Student: The target is a bacterial nucleotidyltransferase family protein: MAINEPSDSLPLADVFRAANELVAAGLIEDWALGGALAAIYYVEPFTTYDADIFFISKDKGLTAGVPAISSHLQSQGWQVEREHLLVRGFPVQFLAAGGLAEEAVREAERIDYEGVPAKVFRAEHIVAIAASVGRAKDKARIEQLLRQADLDKTYLENVLQRHKLKLPKI

The starting nanobody, numbered sequentially, is: QLQLVESGGGLVQAGGSMRLSCAASGFTDSKRQGWHRQAPGKQRELVAKIGFGFKSYDDSVKGRFTISRDNTKNTVYLQMNSLKVEDTAVYYCAAVTFRLYGRSEYWGQGTQVTVSS

Here is the predicted structure of the unmutated complex.
């Protein structure tokens, strides 16, 4: 399912409620929206196909508590298809956050989405994470954020230096 | 020409309520708008912003202020409840548009809000 605008018939409110329930149930410590959908908060909207929810696990084991999280969400009626969970057909990926992504979750901007409290990665962290991955679409995302987001350049430079990252040439 | 016009400011007692309006003319494609304020001798600060269903608030106003948008009137509102003397400021409406050349910001003229004890 492609999403052209976040405010249209997207199940984001349900996704955010599910993530908040995981916190309330003690299954995760914290979470934030990242990836392409989070970038739409800062730039001109573009088509995207899924949501990436980054979470800080309470379980430090190799699975980061994903089986318990998956089991809980399935009991709430979510479907599993390969490595995604589906909310009314919209794929959602829950990603355990460590290092740079954990920092991005902890420092994320607090928002209200249709009455549901949520967090979204800062634009600077979206840039830094894209730089760490380095695919062609990540370079395009960096370029768009550099042109359109109101980035705090000092904050971005500090994140990049702390994590030993450099922006790609665009 | 794109213009933003604030209204609804004035004098109000502490604990009271007030609603600011920002009417946009010539804007057909911006979904990102917000309210900023500037108290005497201080820097202008973001109060609230709205875009694509997302709303964000400064910590000092959370729970007291609500931003909303009426797309049919091309108007953004700031509902301010439980007003405090420290909310006294000139309130500015802002809009952000995106073009191939990056980001453009548009600002209203401001409306004074004065909260008396």
């Amino acid at each position: 399912m492609a999403i052209n605008e976040p405010s249209d018939s997207l199940p984001l409110a349900d996704v955010f409620r599910a993530a908040n329930e995981l916190v309330a149930a003690g299954l995760i410590e914290d979470w934030a929206l990242g990836g392409a959908l989070a970038a739409i908060y800062y730039v001109e909207p573009f088509t995207t196909y899924d949501a990436d929810i980054f979470f800080i696990s309470k379980d430090k084991g190799l699975t980061a508590g994903v089986p318990a999280i998956s089991s809980h969400l399935q009991s709430q009626g979510w479907q599993v298809e390969r490595e995604h969970l589906l909310v009314r057909g919209f794929p959602v990926q829950f990603l355990a956050a460590g290092g740079l992504a954990e920092e991005a979750v902890r420092e994320a901007e607090r928002i209200d989405y249709e009455g549901v409290p949520a967090k979204v990665f800062r634009a600077e962290h979206i840039v830094a994470i894209a730089a760490s991955v380095g695919r062609a679409k990540d370079k395009a995302r960096i370029e768009q954020l550099l042109r359109q987001a109101d980035l705090d350049k000092t904050y971005l430079e500090n994140v990049l230096q702390r994590h030993k990252l450099k922006l790609p040439k665009i | 020409q794109l213009q933003l016009v604030e209204s609804g400011g004035g004098l109000v007692q502490a604990g009271g309520s007030m609603r600011l309006s920002c009417a946009a003319s010539g804007f057909t494609d911006s979904k990102r708008q917000g309210w900023h304020r500037q108290a005497p001798g201080k820097q202008r600060e973001l109060v609230a912003k709205i875009g694509f269903g997302f709303k964000s608030y400064d910590d000092s106003v959370k729970g007291r202020f609500t931003i909303s948008r009426d797309n049919t009137k091309n108007t953004v509102y700031l509902q301010m409840n439980s007003l405090k003397v420290e909310d006294t400021a000139v309130y500015y409406c802002a809009a952000v548009t995106f073009r191939l050349y990056g980001r453009s910001e548009y600002w209203g003229q401001g409306t004074q809000v004065t909260v008396s004890s």

Tutor: All structures and outcomes discussed here are computed predictions, unverified by measurement.

Student: The first variant changes the binder's tyrosine 101 to glycine, in CDR3. The tyrosine only grazes target Arg147. What happens?

Tutor: It outperforms the start in silico and becomes the parent sequence. Gly101 makes backbone hydrogen bonds to target Arg147 and Gln148, while binder Leu100 loses its bond to Arg147 and binder Arg103 leaves target Asp150. Glycine's flexibility probably lets the loop settle against this helix.

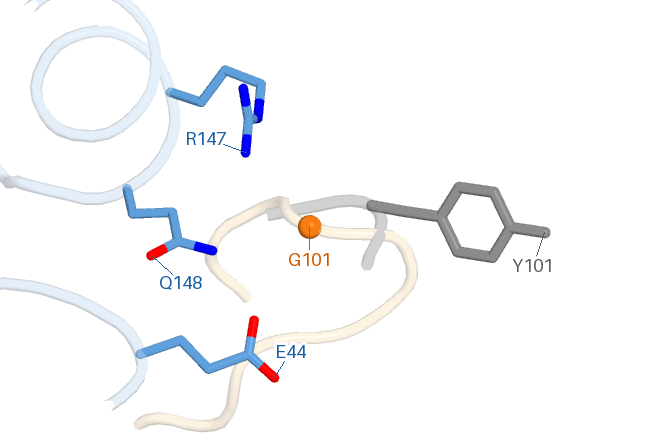
Tyrosine 101 to glycine near target Glu44, Arg147 and Gln148, with the old residue overlaid in gray, the new in orange and the target in blue. Throughout, dashed lines are the polar contacts of just the one model drawn; the text goes by what most predictions agree on, which may be fewer bonds.

Student: What about glycine 53 to threonine in CDR2, with glycine 102 to tyrosine in CDR3? Gly53 shares a backbone hydrogen bond with target Glu114, and Gly102 brushes target Arg147 and Gln148.

Tutor: Predicted binding is far weaker, so the parent sequence stays. No reliable pose emerges. Either larger side chain might crowd its loop, but their effects cannot be separated.

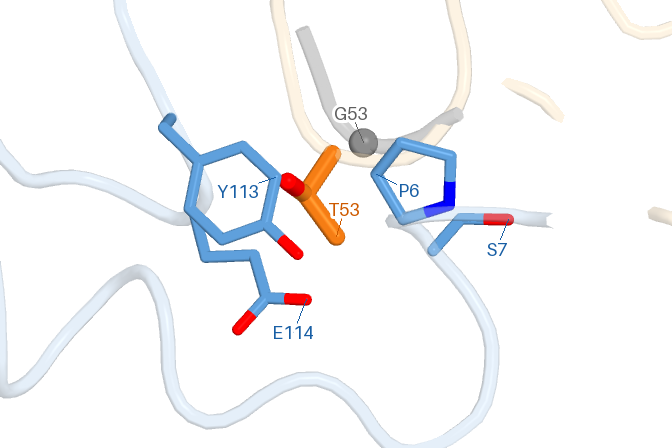
Glycine 53 to threonine, overlaid near target Pro6, Ser7, Tyr113 and Glu114.

Student: Next come glutamine 33 to methionine in CDR1 and glycine 51 to valine in CDR2. Neither original residue consistently touches the target.

Tutor: The calculation favors this pair, and both replacements carry forward. Val51 rests against target Tyr41, while Met33 makes no lasting contact. Binder Phe54 now reaches target Leu12, and Gly53 loses its backbone bond to target Glu114. Valine may fill a hydrophobic gap, though neither replacement can take the credit alone.

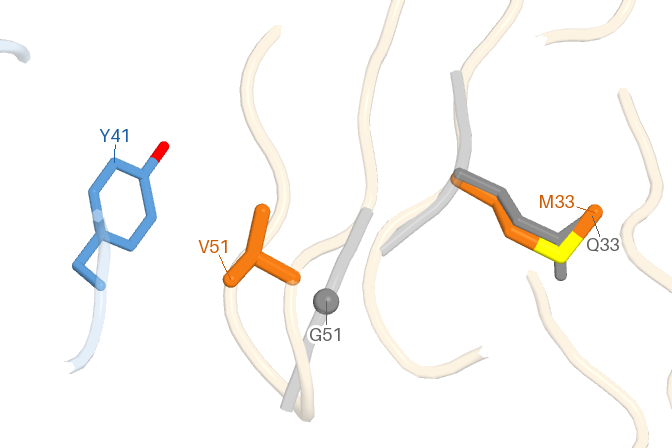
Glycine 51 to valine and glutamine 33 to methionine, with target Tyr41.

Student: And glycine 53 to lysine? That glycine now only skims target Asp112, Tyr113 and Glu114.

Tutor: The predicted effect is positive, and Lys53 joins the parent sequence. It lies against target Ser7, Asp8, Tyr113 and Glu114, forming salt bridges with both acids. A long, positive side chain seems well suited to spanning these two acidic loops.

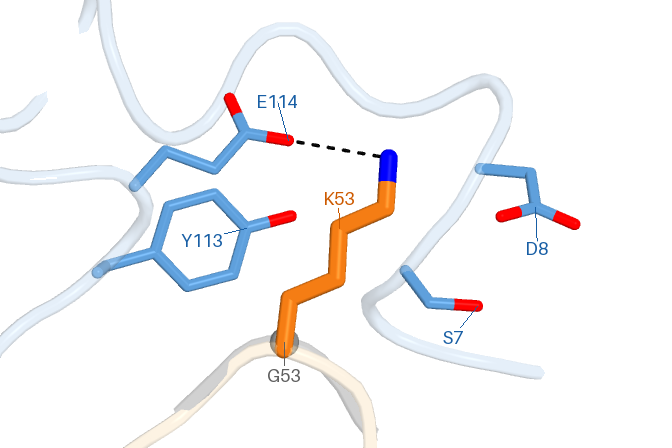
Glycine 53 to lysine, with target Ser7, Asp8, Tyr113 and Glu114.

Student: Consider serine 56 to glutamate in CDR2, with arginine 103 to tyrosine in CDR3. Ser56 hydrogen-bonds to target Glu109. Arg103 touches target Gln148 and Asp150, bonding to the Gln148 backbone.

Tutor: This variant underperforms badly in silico and is dropped. It has no dependable placement on the target. Glutamate could repel Glu109, and tyrosine removes a positive charge near Asp150, so either might be responsible.

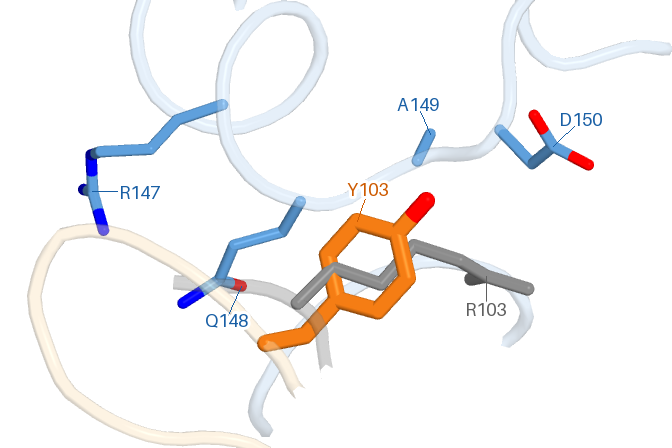
Arginine 103 to tyrosine, overlaid near target Arg147, Gln148, Ala149 and Asp150.

Student: How do lysine 49 to phenylalanine and valine 51 to tyrosine fare together? Both CDR2 residues contact target Tyr41, and Lys49 forms a salt bridge with target Glu109.

Tutor: They are strongly disfavored by the calculation, and neither is kept. Without a credible pose, I can only suggest that losing the salt bridge, crowding Tyr41 with two rings, or both, causes the decline.

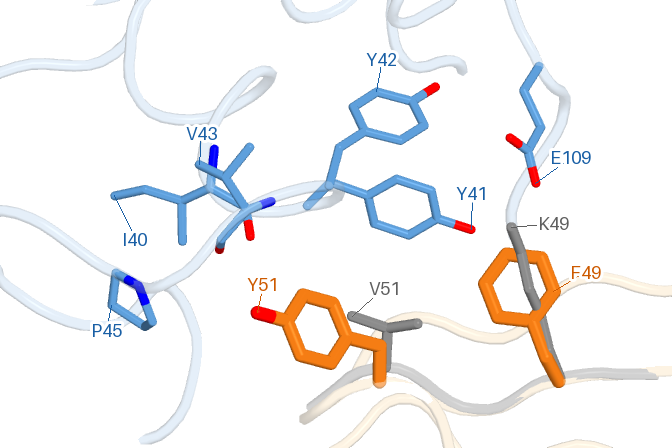
Lysine 49 to phenylalanine and valine 51 to tyrosine, overlaid near target Tyr41 and Glu109.

Student: Another variant combines arginine 32 to glutamate, in CDR1, with lysine 53 to glycine. Arg32 hydrogen-bonds to the backbone of target Ile40, Tyr41 and Val43, while Lys53 bridges target Asp8 and Glu114.

Tutor: Predicted binding is weaker, and the parent sequence stands. Glu32 has no stable contact, and Gly53 gives up the salt bridges. Binder Lys31 picks up bonds to the Ile40 and Tyr41 backbone, and binder Phe52 meets Ile40, but these apparently fail to compensate.

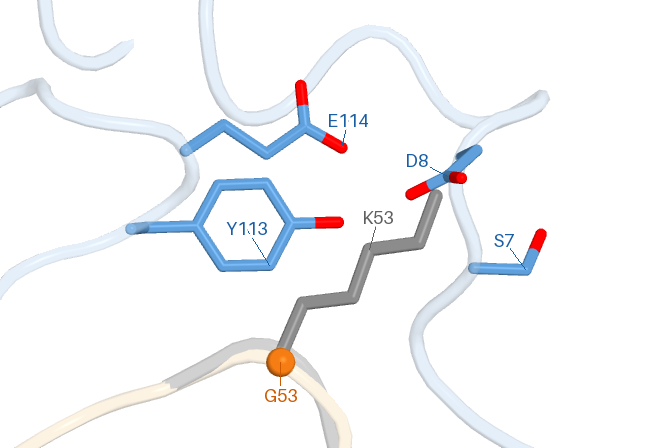
Lysine 53 to glycine, with target Ser7, Asp8, Tyr113 and Glu114.

Student: What of lysine 31 to asparagine? In the parent sequence, this CDR1 lysine has no persistent target contact.

Tutor: The predicted effect is strongly negative, so lysine stays. The complex can no longer be modelled with confidence, and the contacts do not explain why.

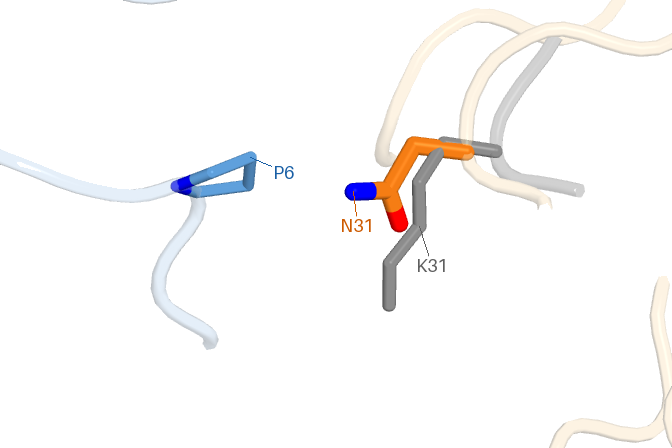
Lysine 31 to asparagine, with target Pro6.

Student: Now take phenylalanine 54 to methionine, in CDR2. The ring nestles among target Pro6, Leu12, Phe16, Tyr41, Ile111 and Tyr113.

Tutor: Predicted binding is essentially unchanged, and the parent sequence keeps phenylalanine. Met54 retains those contacts except Leu12 and Phe16, while binder Lys53 loses its salt bridge to target Asp8. Methionine is presumably large and nonpolar enough to serve in this pocket.

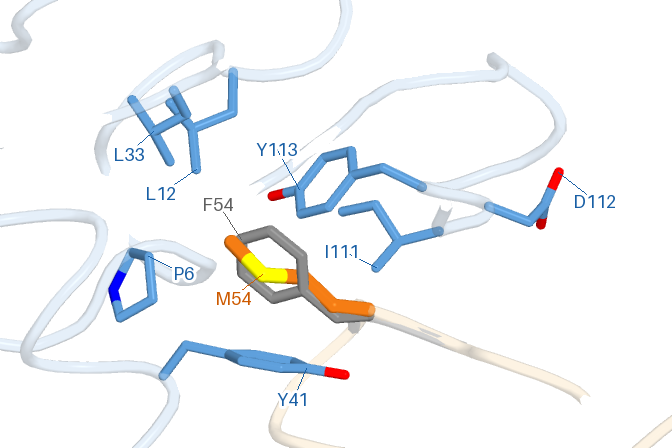
Phenylalanine 54 to methionine, with target Pro6, Leu12, Tyr41, Ile111 and Tyr113.

Student: What does arginine 32 to glutamate do alone, given the arginine's bonds to target Ile40, Tyr41 and Val43?

Tutor: It underperforms the parent sequence in silico and is set aside. Glu32 again fails to engage, while binder Lys31 bonds to the Ile40 backbone and touches target Pro45. The likely reason is that backbone carbonyls need a hydrogen-bond donor, which glutamate's charged side chain lacks.

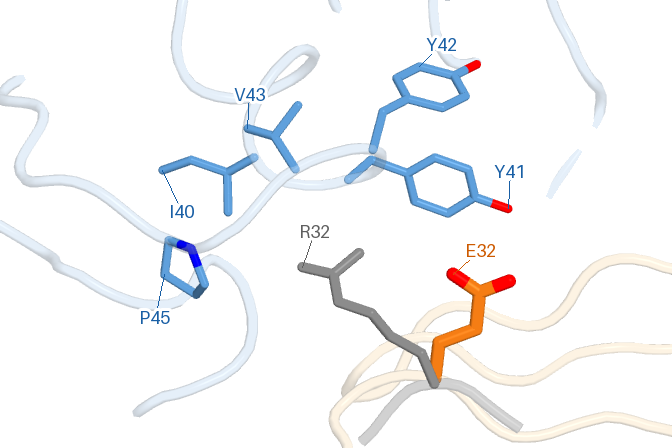
Arginine 32 to glutamate, with target Ile40, Tyr41, Val43 and Pro45.

Student: And phenylalanine 54 to arginine, where the ring sits among target Tyr41, Ile111 and their neighbors?

Tutor: The calculation heavily disfavors it, leaving the parent sequence as it is. No trustworthy pose is found. Burying a charge among these hydrophobic residues is probably costly, a penalty that methionine avoids.

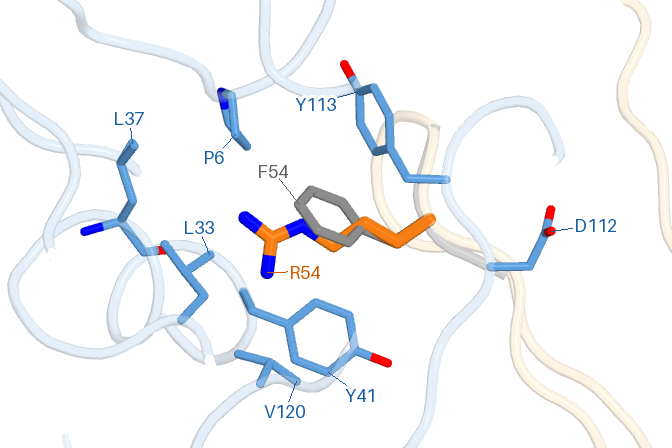
Phenylalanine 54 to arginine, overlaid near target Pro6, Leu33, Tyr41 and Tyr113.

Student: In CDR3, Phe98 leans on target Val43, Glu44 and Gln148. How does phenylalanine 98 to methionine compare?

Tutor: Its predicted effect is negative, and it is not adopted. Met98 keeps these partners and adds target Tyr42, so the contacts alone do not explain the result. A flat, rigid ring may fit this surface better than a flexible chain.

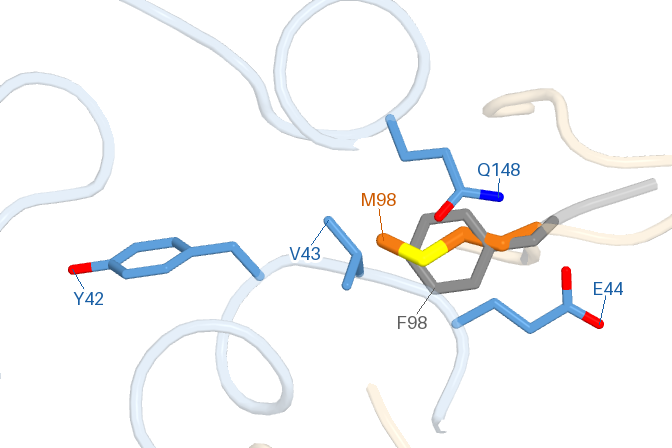
Phenylalanine 98 to methionine, with target Tyr42, Val43, Glu44 and Gln148.

Student: What about phenylalanine 98 to arginine, against that same patch?

Tutor: Here predicted binding is much weaker, so Phe98 remains. Arg98 touches the same residues as methionine and hydrogen-bonds to the backbone of target Tyr42 and Gln148, but binder Gly101 loses its bond to target Arg147. The new bonds may not repay that loss and the cost of stripping water from a charge.

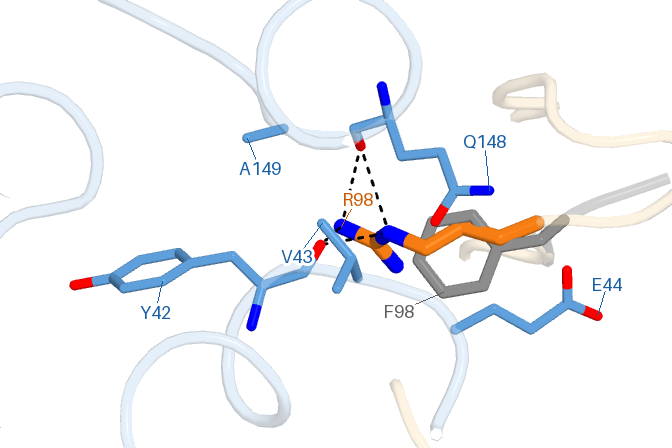
Phenylalanine 98 to arginine, with target Tyr42, Val43, Glu44 and Gln148.

Student: How does arginine 32 to threonine fare, at the position that bonds to the backbone of target Ile40, Tyr41 and Val43?

Tutor: It is disfavored by the calculation, and arginine is retained. Thr32 holds no regular contact, and binder Lys31 again reaches target Ile40 and Pro45. Threonine can donate a hydrogen bond but is probably too short, suggesting that this position needs reach as well as donors.

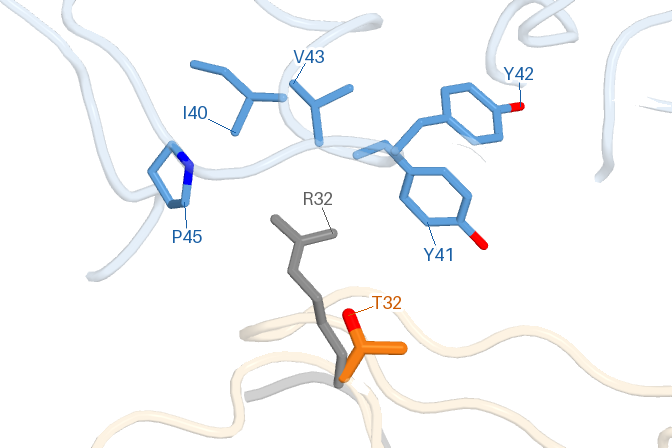
Arginine 32 to threonine, with target Ile40, Tyr41, Val43 and Pro45.

Student: Consider phenylalanine 54 to valine with glycine 101 to arginine. Phe54 occupies the hydrophobic pocket, and Gly101 bonds through its backbone to target Arg147 and Gln148.

Tutor: In silico, this variant underperforms by a wide margin and is discarded. Its placement is uncertain. Valine may underfill the pocket, while arginine may strain the loop or repel Arg147, but the pairing leaves the cause open.

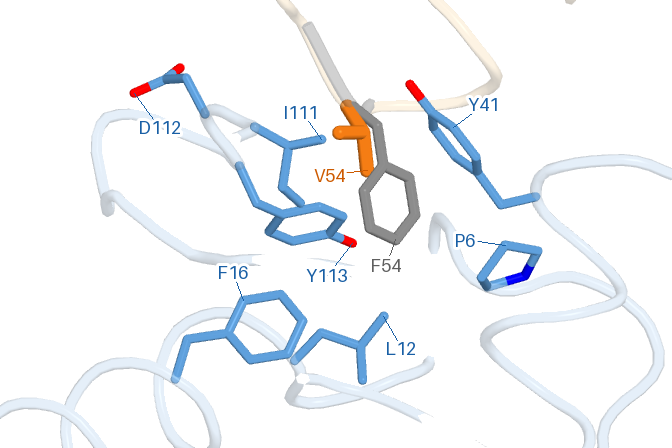
Phenylalanine 54 to valine, overlaid near target Leu12, Phe16, Tyr41 and Ile111.

Student: Which design is best overall?

Tutor: The one carrying glutamine 33 to methionine, glycine 51 to valine, glycine 53 to lysine and tyrosine 101 to glycine. It far outperforms the start in silico, with moderate confidence in the modelled interface: QLQLVESGGGLVQAGGSMRLSCAASGFTDSKRMGWHRQAPGKQRELVAKIVFKFKSYDDSVKGRFTISRDNTKNTVYLQMNSLKVEDTAVYYCAAVTFRLGGRSEYWGQGTQVTVSS

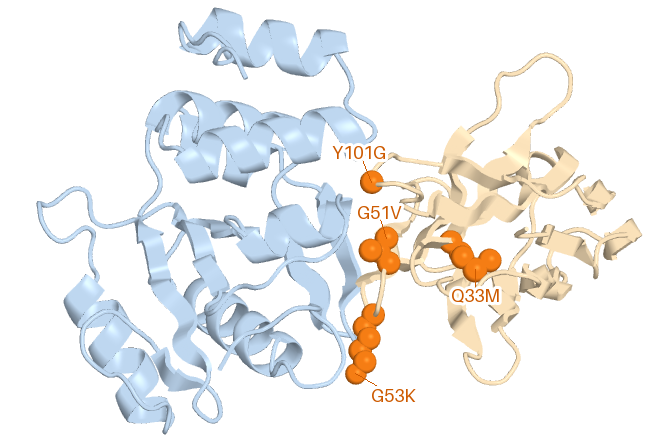
The final complex, with the target pale blue, the binder pale orange and side chains differing from the start as orange spheres.

Student: So what does this target want from a binder?

Tutor: In CDR2, the predictions favor a large hydrophobic residue at 54, phenylalanine or methionine, in the pocket lined by target Tyr41, Ile111 and Tyr113. Around it, binder Lys53 pairs with target Asp8 and Glu114, and binder Lys49 and Ser56 engage target Glu109. The binder's Val51 adds a compact contact with Tyr41, though its benefit is seen only together with Met33.

In the other binder loops, they favor arginine at 32 to reach the target backbone, lysine at 31 for unclear reasons, phenylalanine at 98, and glycine at 101 beside target Arg147 and Gln148. They disfavor arginine at 54 or 98, methionine at 98, glutamate or threonine at 32, and asparagine at 31. More tentatively, since the evidence comes from paired replacements, they argue against rings at 49, 51, 102 or 103, and against an acid at 56 facing target Glu109.